User: The target is a DUF6683 family protein from Brevundimonas diminuta, possibly just one domain of it. How does this 66-residue minibinder sit against it?

Target sequence: MDARSVSVADFIERTAGREAAERTRSAFQSGDPIASWAGIVREDGLRTGDLADAMAAYWILNWIMANQGDNNRTQALAVRDQVRGVIGGSPAVARLGDAGRQEMAEVLMLNFLVQQATYVDAMQRGDQAMMRRLGDAAVARFRNEMGVDLRRLQLTDAGLVSAS

Starting design: DSKELLSKMVDKLKDRAEDAYKKGKISKELFDAVKEFYKYAKSHDPDEIDPNDIFFYKFIFLVLIQ

Advisor: All structures and outcomes here are computed predictions, judged at the interface, with nothing measured. The binder's third helix lays Phe55, Phe56, Phe59, Leu62 and Val63 on a largely hydrophobic surface that includes target Met55, Tyr58, Trp59, Leu108 and Met146. Around that core, binder Lys12 and Arg16 form salt bridges with target Glu145, while binder Ser27 and Asp53 hydrogen-bond to target Glu103 and Ser90, respectively.

User: Taking this as the working design, what happens with binder Lys12 to Leu and Phe59 to Leu?

Advisor: The candidate is a far poorer predicted binder, with no reliable placement on the target. Leucine cannot supply the first helix's salt bridge to target Glu145, and it is smaller than the Phe59 ring, which touches five target residues. Either change could be responsible.

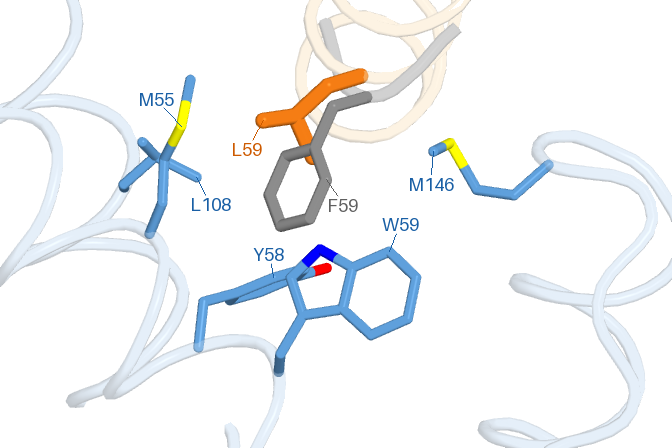
Binder Phe59 to Leu near target Met55, Tyr58 and Trp59, with the old side chain gray, the new one orange and target residues blue. Dashes in these pictures mark polar contacts in a single prediction; the text goes by what most predictions agree on, which may be fewer bonds.

User: What about Arg16 to Lys with Leu62 to Phe?

Advisor: This pair underperforms badly in silico. Binder Phe62 keeps leucine's partners, including target Tyr58 and Phe142, but both salt bridges to target Glu145 disappear. Lysine preserves the charge at binder position 16, so its shorter reach or the bulkier ring may be the difficulty.

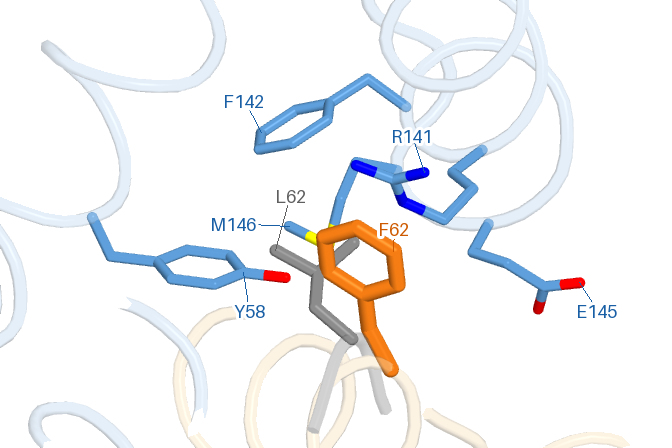
Binder Leu62 to Phe among target Tyr58, Arg141 and Phe142.

User: And Asp50 to Pro with Phe59 to Ile?

Advisor: They are expected to reduce affinity sharply. In the loop before the third helix, binder Pro50 still meets target Pro91. Binder Ile59, however, loses target Tyr58 and Leu108, suggesting that a short, branched side chain covers this patch poorly, though proline may also contribute.

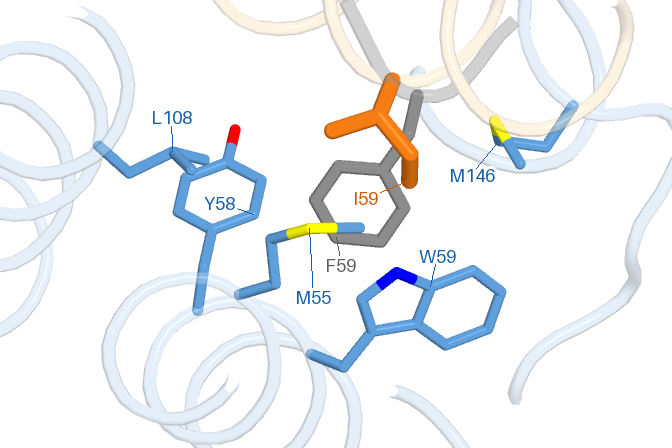
Binder Phe59 to Ile beside target Tyr58, Trp59 and Leu108.

User: How do Leu30 to Ile, Phe56 to Met, Lys58 to Arg and Ile65 to Lys fare?

Advisor: Together they make a much poorer predicted binder. Binder Arg58 and Lys65 gain polar contacts with target Glu145, while binder Lys12 loses its own. In the second helix, Ile30 keeps leucine's contacts, but third-helix Met56 gives up target Leu51 and Leu96. The added polar bonds may not repay the lost packing.

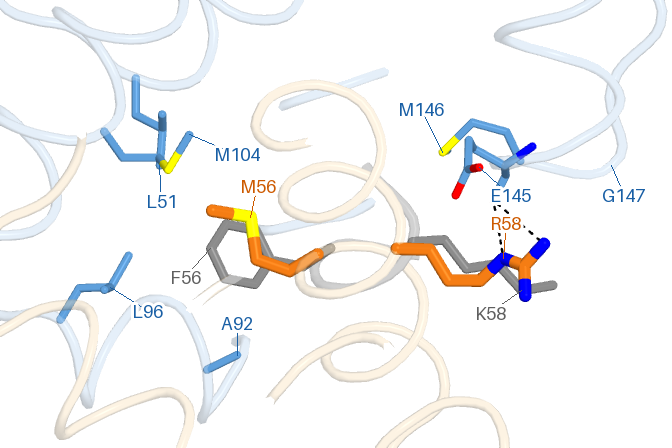
Binder Phe56 to Met and Lys58 to Arg near target Leu51, Leu96 and Glu145.

User: What comes of Ser27 to Ile and Leu30 to Arg?

Advisor: Predicted affinity falls steeply, and the binder's position becomes uncertain. Isoleucine lacks the hydroxyl that loop residue Ser27 offers target Glu103, and arginine puts a charge where Leu30 rests against target Met104. Both are plausible costs.

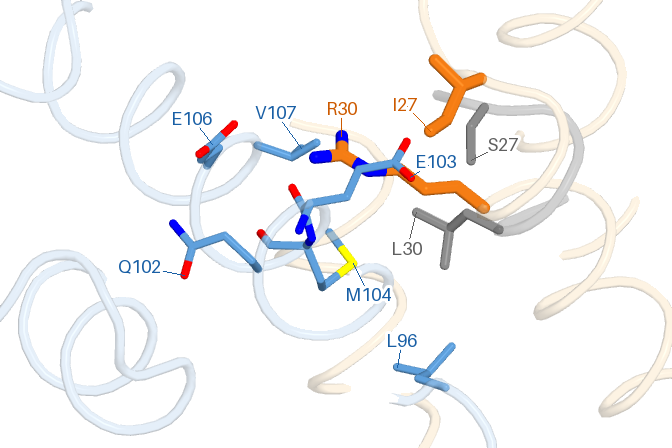
Binder Ser27 to Ile and Leu30 to Arg near target Glu103 and Met104, overlaid on the earlier design's pose.

User: How about Ile49 to Val, Ile60 to Val, Phe61 to Tyr and Val63 to Thr?

Advisor: This candidate outperforms strongly in silico and becomes the working design, with all four substitutions. Binder Val49, in the loop, stays off the interface, while Val60 and Tyr61 retain target Met104 and Glu145, respectively. Binder Thr63 trades target Tyr58 for Met104, and terminal Gln66 gains a hydrogen bond to the backbone of target Asn111. Smaller or more polar side chains may help the helix end settle, but no single substitution can be credited.

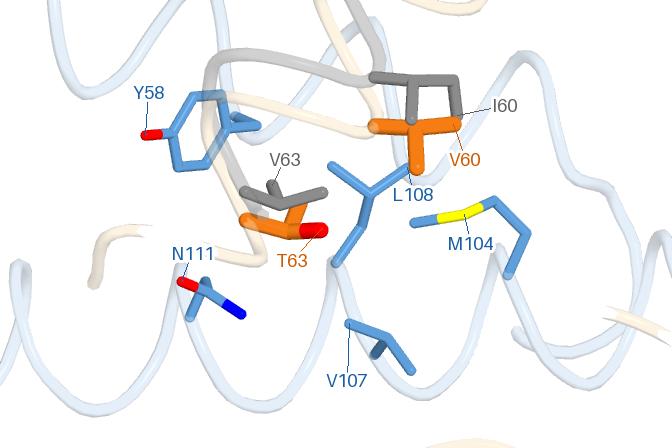
Binder Val63 to Thr and Ile60 to Val beside target Met104 and Asn111.

User: What about Leu5 to Ala, Val60 to Ile, Tyr61 to Phe and Thr63 to Val?

Advisor: The result is a poorer predicted binder. Binder Val63 returns to target Tyr58, and Gln66 loses its hydrogen bonds to target Asn111. Since three substitutions here are reversions, this supports Val60, Tyr61 and Thr63 as a group, although Ala5, away from the interface in the first helix, could also matter.

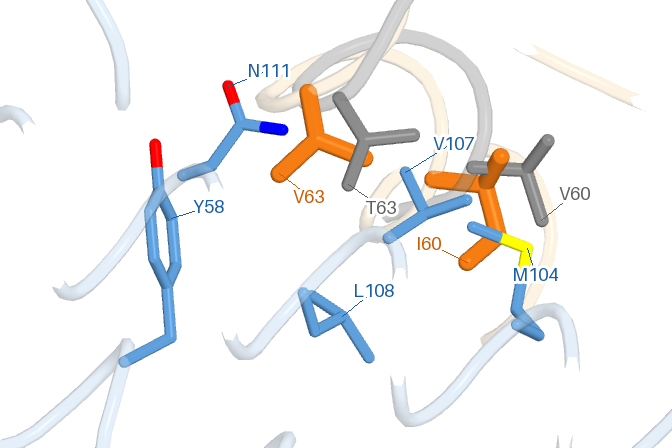
Binder Thr63 to Val and Val60 to Ile near target Tyr58, Met104 and Asn111.

User: And Lys12 to Glu, Leu30 to Phe, Phe55 to Ile and Phe59 to Met?

Advisor: A large loss of affinity is expected. Binder Glu12 replaces the salt bridge to target Glu145 with a like charge. Binder Ile55 keeps only target Val86, and Met59 loses target Tyr58 and Leu108. Binder Phe30 adds contacts, but the core is thinner overall, and the blame cannot be divided.

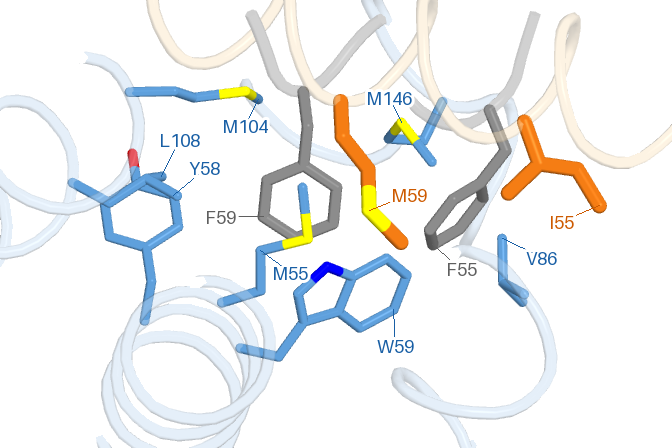
Binder Phe59 to Met and Phe55 to Ile near target Trp59, Val86 and Met146.

User: What do Asn52 to Glu, Phe56 to Ile, Val60 to Tyr and Gln66 to Asn do?

Advisor: In silico, they underperform by a wide margin. At the start of the third helix, Glu52 loses the hydrogen bond to target Gly89's backbone. Binder Ile56 loses most of phenylalanine's partners, and the shorter Asn66 no longer reaches target Gln115. These losses probably outweigh binder Tyr60's added contact with target Val107.

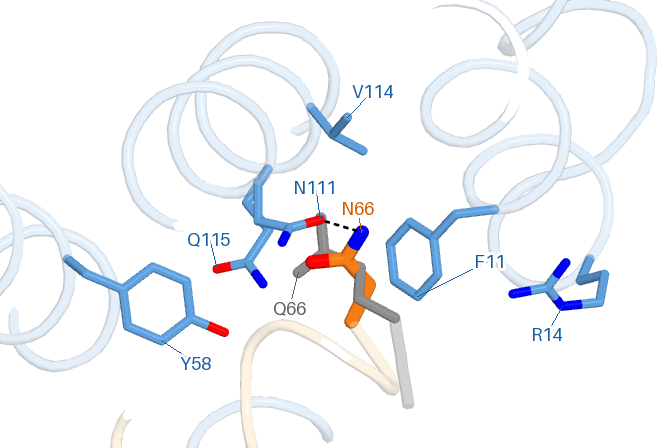
Binder Gln66 to Asn beside target Asn111 and Gln115.

User: What about Ile26 to Val, Phe55 to Leu, Thr63 to Phe and Ile65 to Leu?

Advisor: Predicted binding is much weaker. Binder Leu55, like isoleucine, touches only target Val86, hinting that this site needs a ring's reach. Bulky binder Phe63 gains target Tyr58 but loses Val107 and Asn111. At the margins, binder Val26 still only grazes the target, and Leu65 rests on target Glu145.

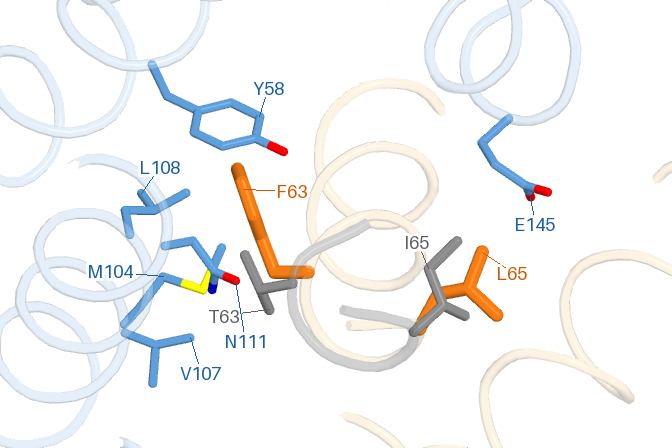
Binder Thr63 to Phe and Ile65 to Leu near target Tyr58, Asn111 and Glu145.

User: How does Phe55 to Tyr with Phe59 to Ser compare?

Advisor: It is a far poorer predicted binder. Binder Tyr55 keeps most of its packing and hydrogen-bonds to target Trp59, but little Ser59 only brushes target Met55 and Met146. An unfilled hydrophobic patch is the likelier cause, though tyrosine is not tested alone.

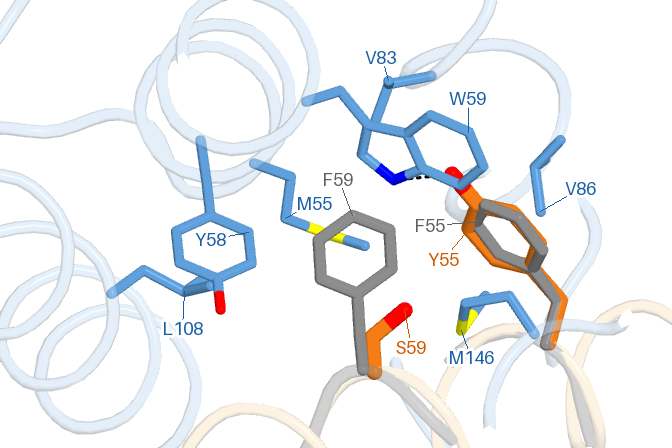
Binder Phe55 to Tyr and Phe59 to Ser near target Met55, Trp59 and Met146.

User: And Leu62 to Phe with Thr63 to Val?

Advisor: This candidate underperforms the working design in silico. Binder Phe62 again finds no new partners, and the Lys12 salt bridge again disappears. Binder Val63, lacking threonine's hydroxyl, loses target Val107 and Asn111. The extra hydrophobicity seems to bring no better fit.

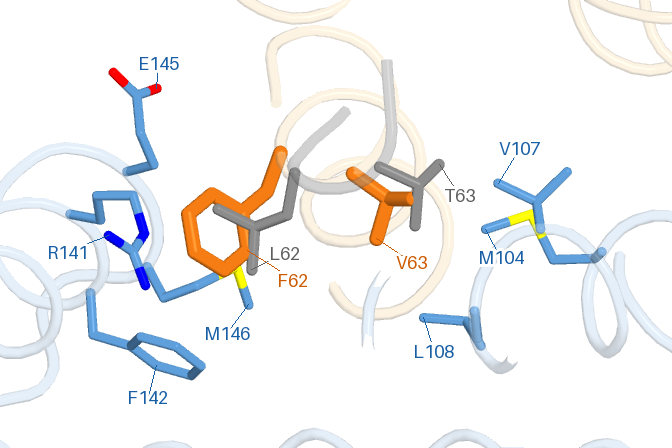
Binder Leu62 to Phe and Thr63 to Val near target Val107, Phe142 and Glu145.

User: What about Lys58 to Phe with Leu62 to Phe?

Advisor: These are expected to reduce affinity greatly, and no dependable binding arrangement emerges. Both original side chains lie against target Met146, so two rigid rings a helical turn apart might crowd that spot.

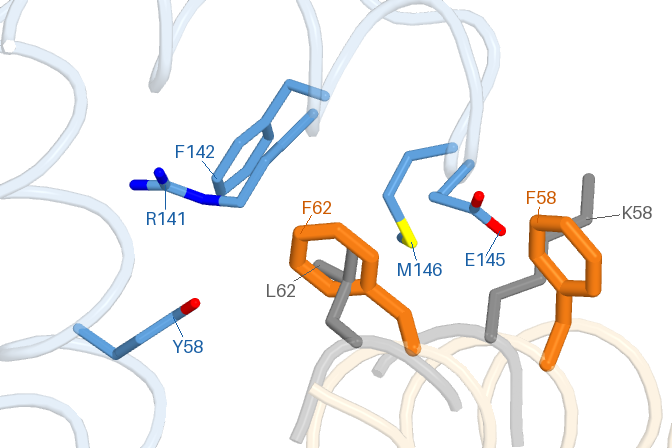
Binder Leu62 to Phe and Lys58 to Phe near target Glu145 and Met146.

User: What follows from Ala33 to Lys and Ile65 to Ala?

Advisor: Predicted affinity is about unchanged, so the working design stays. In the second helix, Lys33 reaches target Leu96 and hydrogen-bonds to target Arg95's backbone. Binder Ala65 gives up only glancing contacts, while Thr63 loses target Met104 and Val107 and gains Tyr58. The gains and losses may cancel.

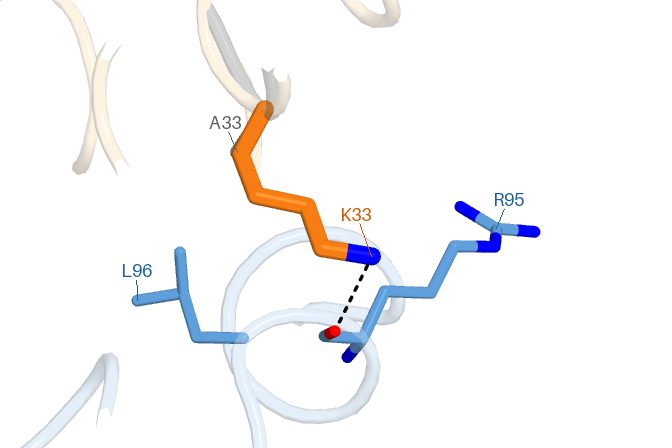
Binder Ala33 to Lys beside target Arg95 and Leu96.

User: And Lys12 to Arg, Arg16 to Val, Asp47 to Glu and Asp50 to Asn?

Advisor: The candidate performs about equally in silico and is not carried forward. Binder Arg12 preserves the salt bridge to target Glu145, and positions 16 and 47 have no stable target contact before or after. Binder Asn50 adds a hydrogen bond to target Gly89's backbone, without evident net benefit.

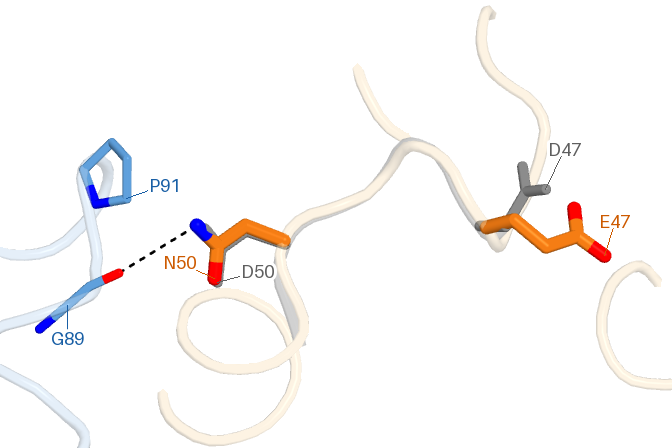
Binder Asp50 to Asn and Asp47 to Glu, with target Gly89 and Pro91.

User: How about Asn52 to Asp with Lys58 to Tyr?

Advisor: This is a much poorer predicted binder, whose pose is unresolved. Aspartate cannot donate a side-chain hydrogen bond as binder Asn52 may do to target Gly89's backbone. Tyrosine also puts a ring in place of flexible Lys58 beside target Met146. Either could disrupt docking.

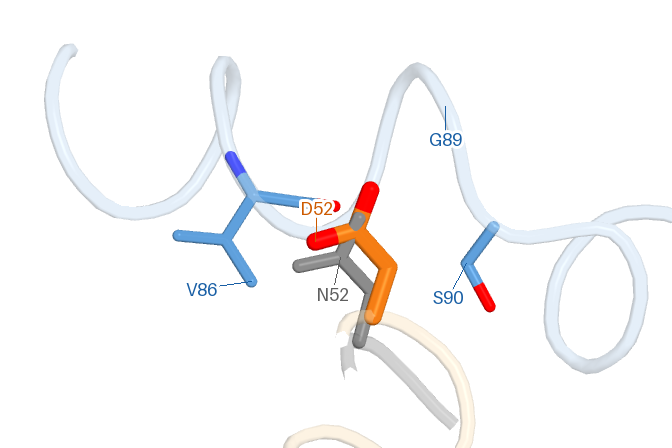
Binder Asn52 to Asp near target Val86, Gly89 and Ser90.

User: What happens with Phe59 to Met and Leu62 to Ile?

Advisor: The pair is expected to enhance affinity, and both substitutions enter the working design. Binder Met59 loses target Leu108 but keeps Met55, Tyr58, Trp59 and Met146. Binder Ile62 trades target Met146 for Tyr58, and Phe55 gains target Ile87. Flexible methionine may let the core repack. It fared differently alongside Ile55 and other substitutions, so its neighbours probably matter.

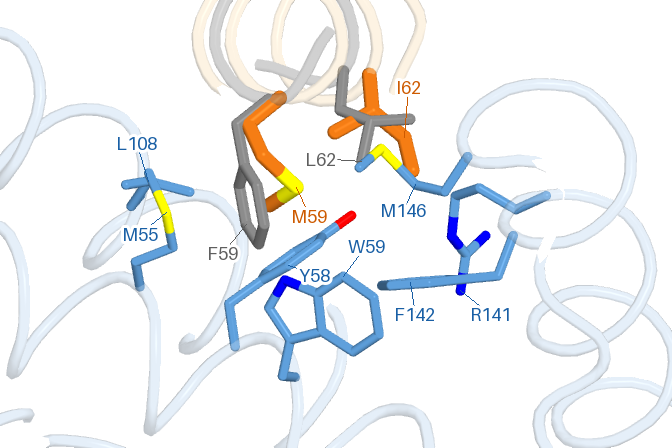
Binder Leu62 to Ile and Phe59 to Met near target Tyr58, Trp59 and Phe142.

User: What about Ser27 to Thr, Leu30 to His, Ile62 to Val and Gln66 to Met?

Advisor: They underperform severely in silico, leaving no trustworthy pose. Methionine cannot reproduce binder Gln66's side-chain hydrogen bonds to target Asn111 and Gln115, valine shrinks a core residue, and threonine and histidine alter both partners of target Glu103. The cause cannot be isolated.

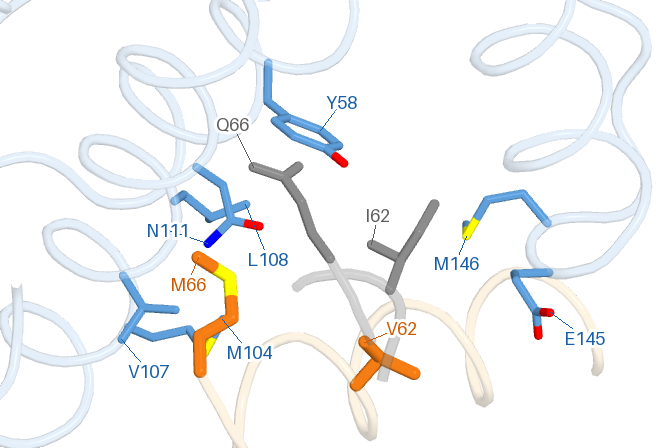
Binder Gln66 to Met and Ile62 to Val near target Tyr58 and Asn111, overlaid on the earlier design's pose.

User: Which design is best overall, and what does this target want?

Advisor: The best carries Ile49 to Val, Phe59 to Met, Ile60 to Val, Phe61 to Tyr, Leu62 to Ile and Val63 to Thr. It is a far better predicted binder than the start, with a confidently modelled interface.

Final design: DSKELLSKMVDKLKDRAEDAYKKGKISKELFDAVKEFYKYAKSHDPDEVDPNDIFFYKMVYITLIQ

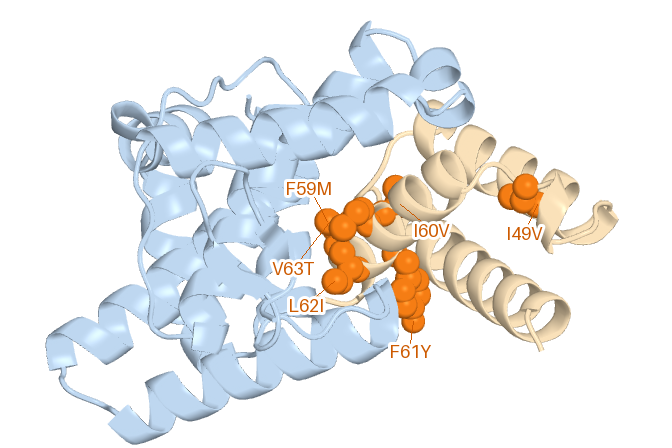
The final complex, with the target pale blue, the binder pale orange and side chains differing from the start as orange spheres.

The predictions favor a hydrophobic third helix: phenylalanine at binder positions 55 and 56, and Met59 paired with Ile62 against target Tyr58. They also favor binder Val60, Tyr61 and Thr63 together, with threonine beside target Asn111.

Around that core, they favor lysine or arginine at binder position 12 for target Glu145, binder Ser27 and Leu30 at target Glu103, binder Asn52 at target Gly89, and binder Gln66 at target Asn111 and Gln115.

They disfavor leucine or isoleucine at binder position 55, short side chains at 59, an acid at 52, and rings at 58, 62 or 63. Because substitutions always come in groups, each of these preferences is an inference.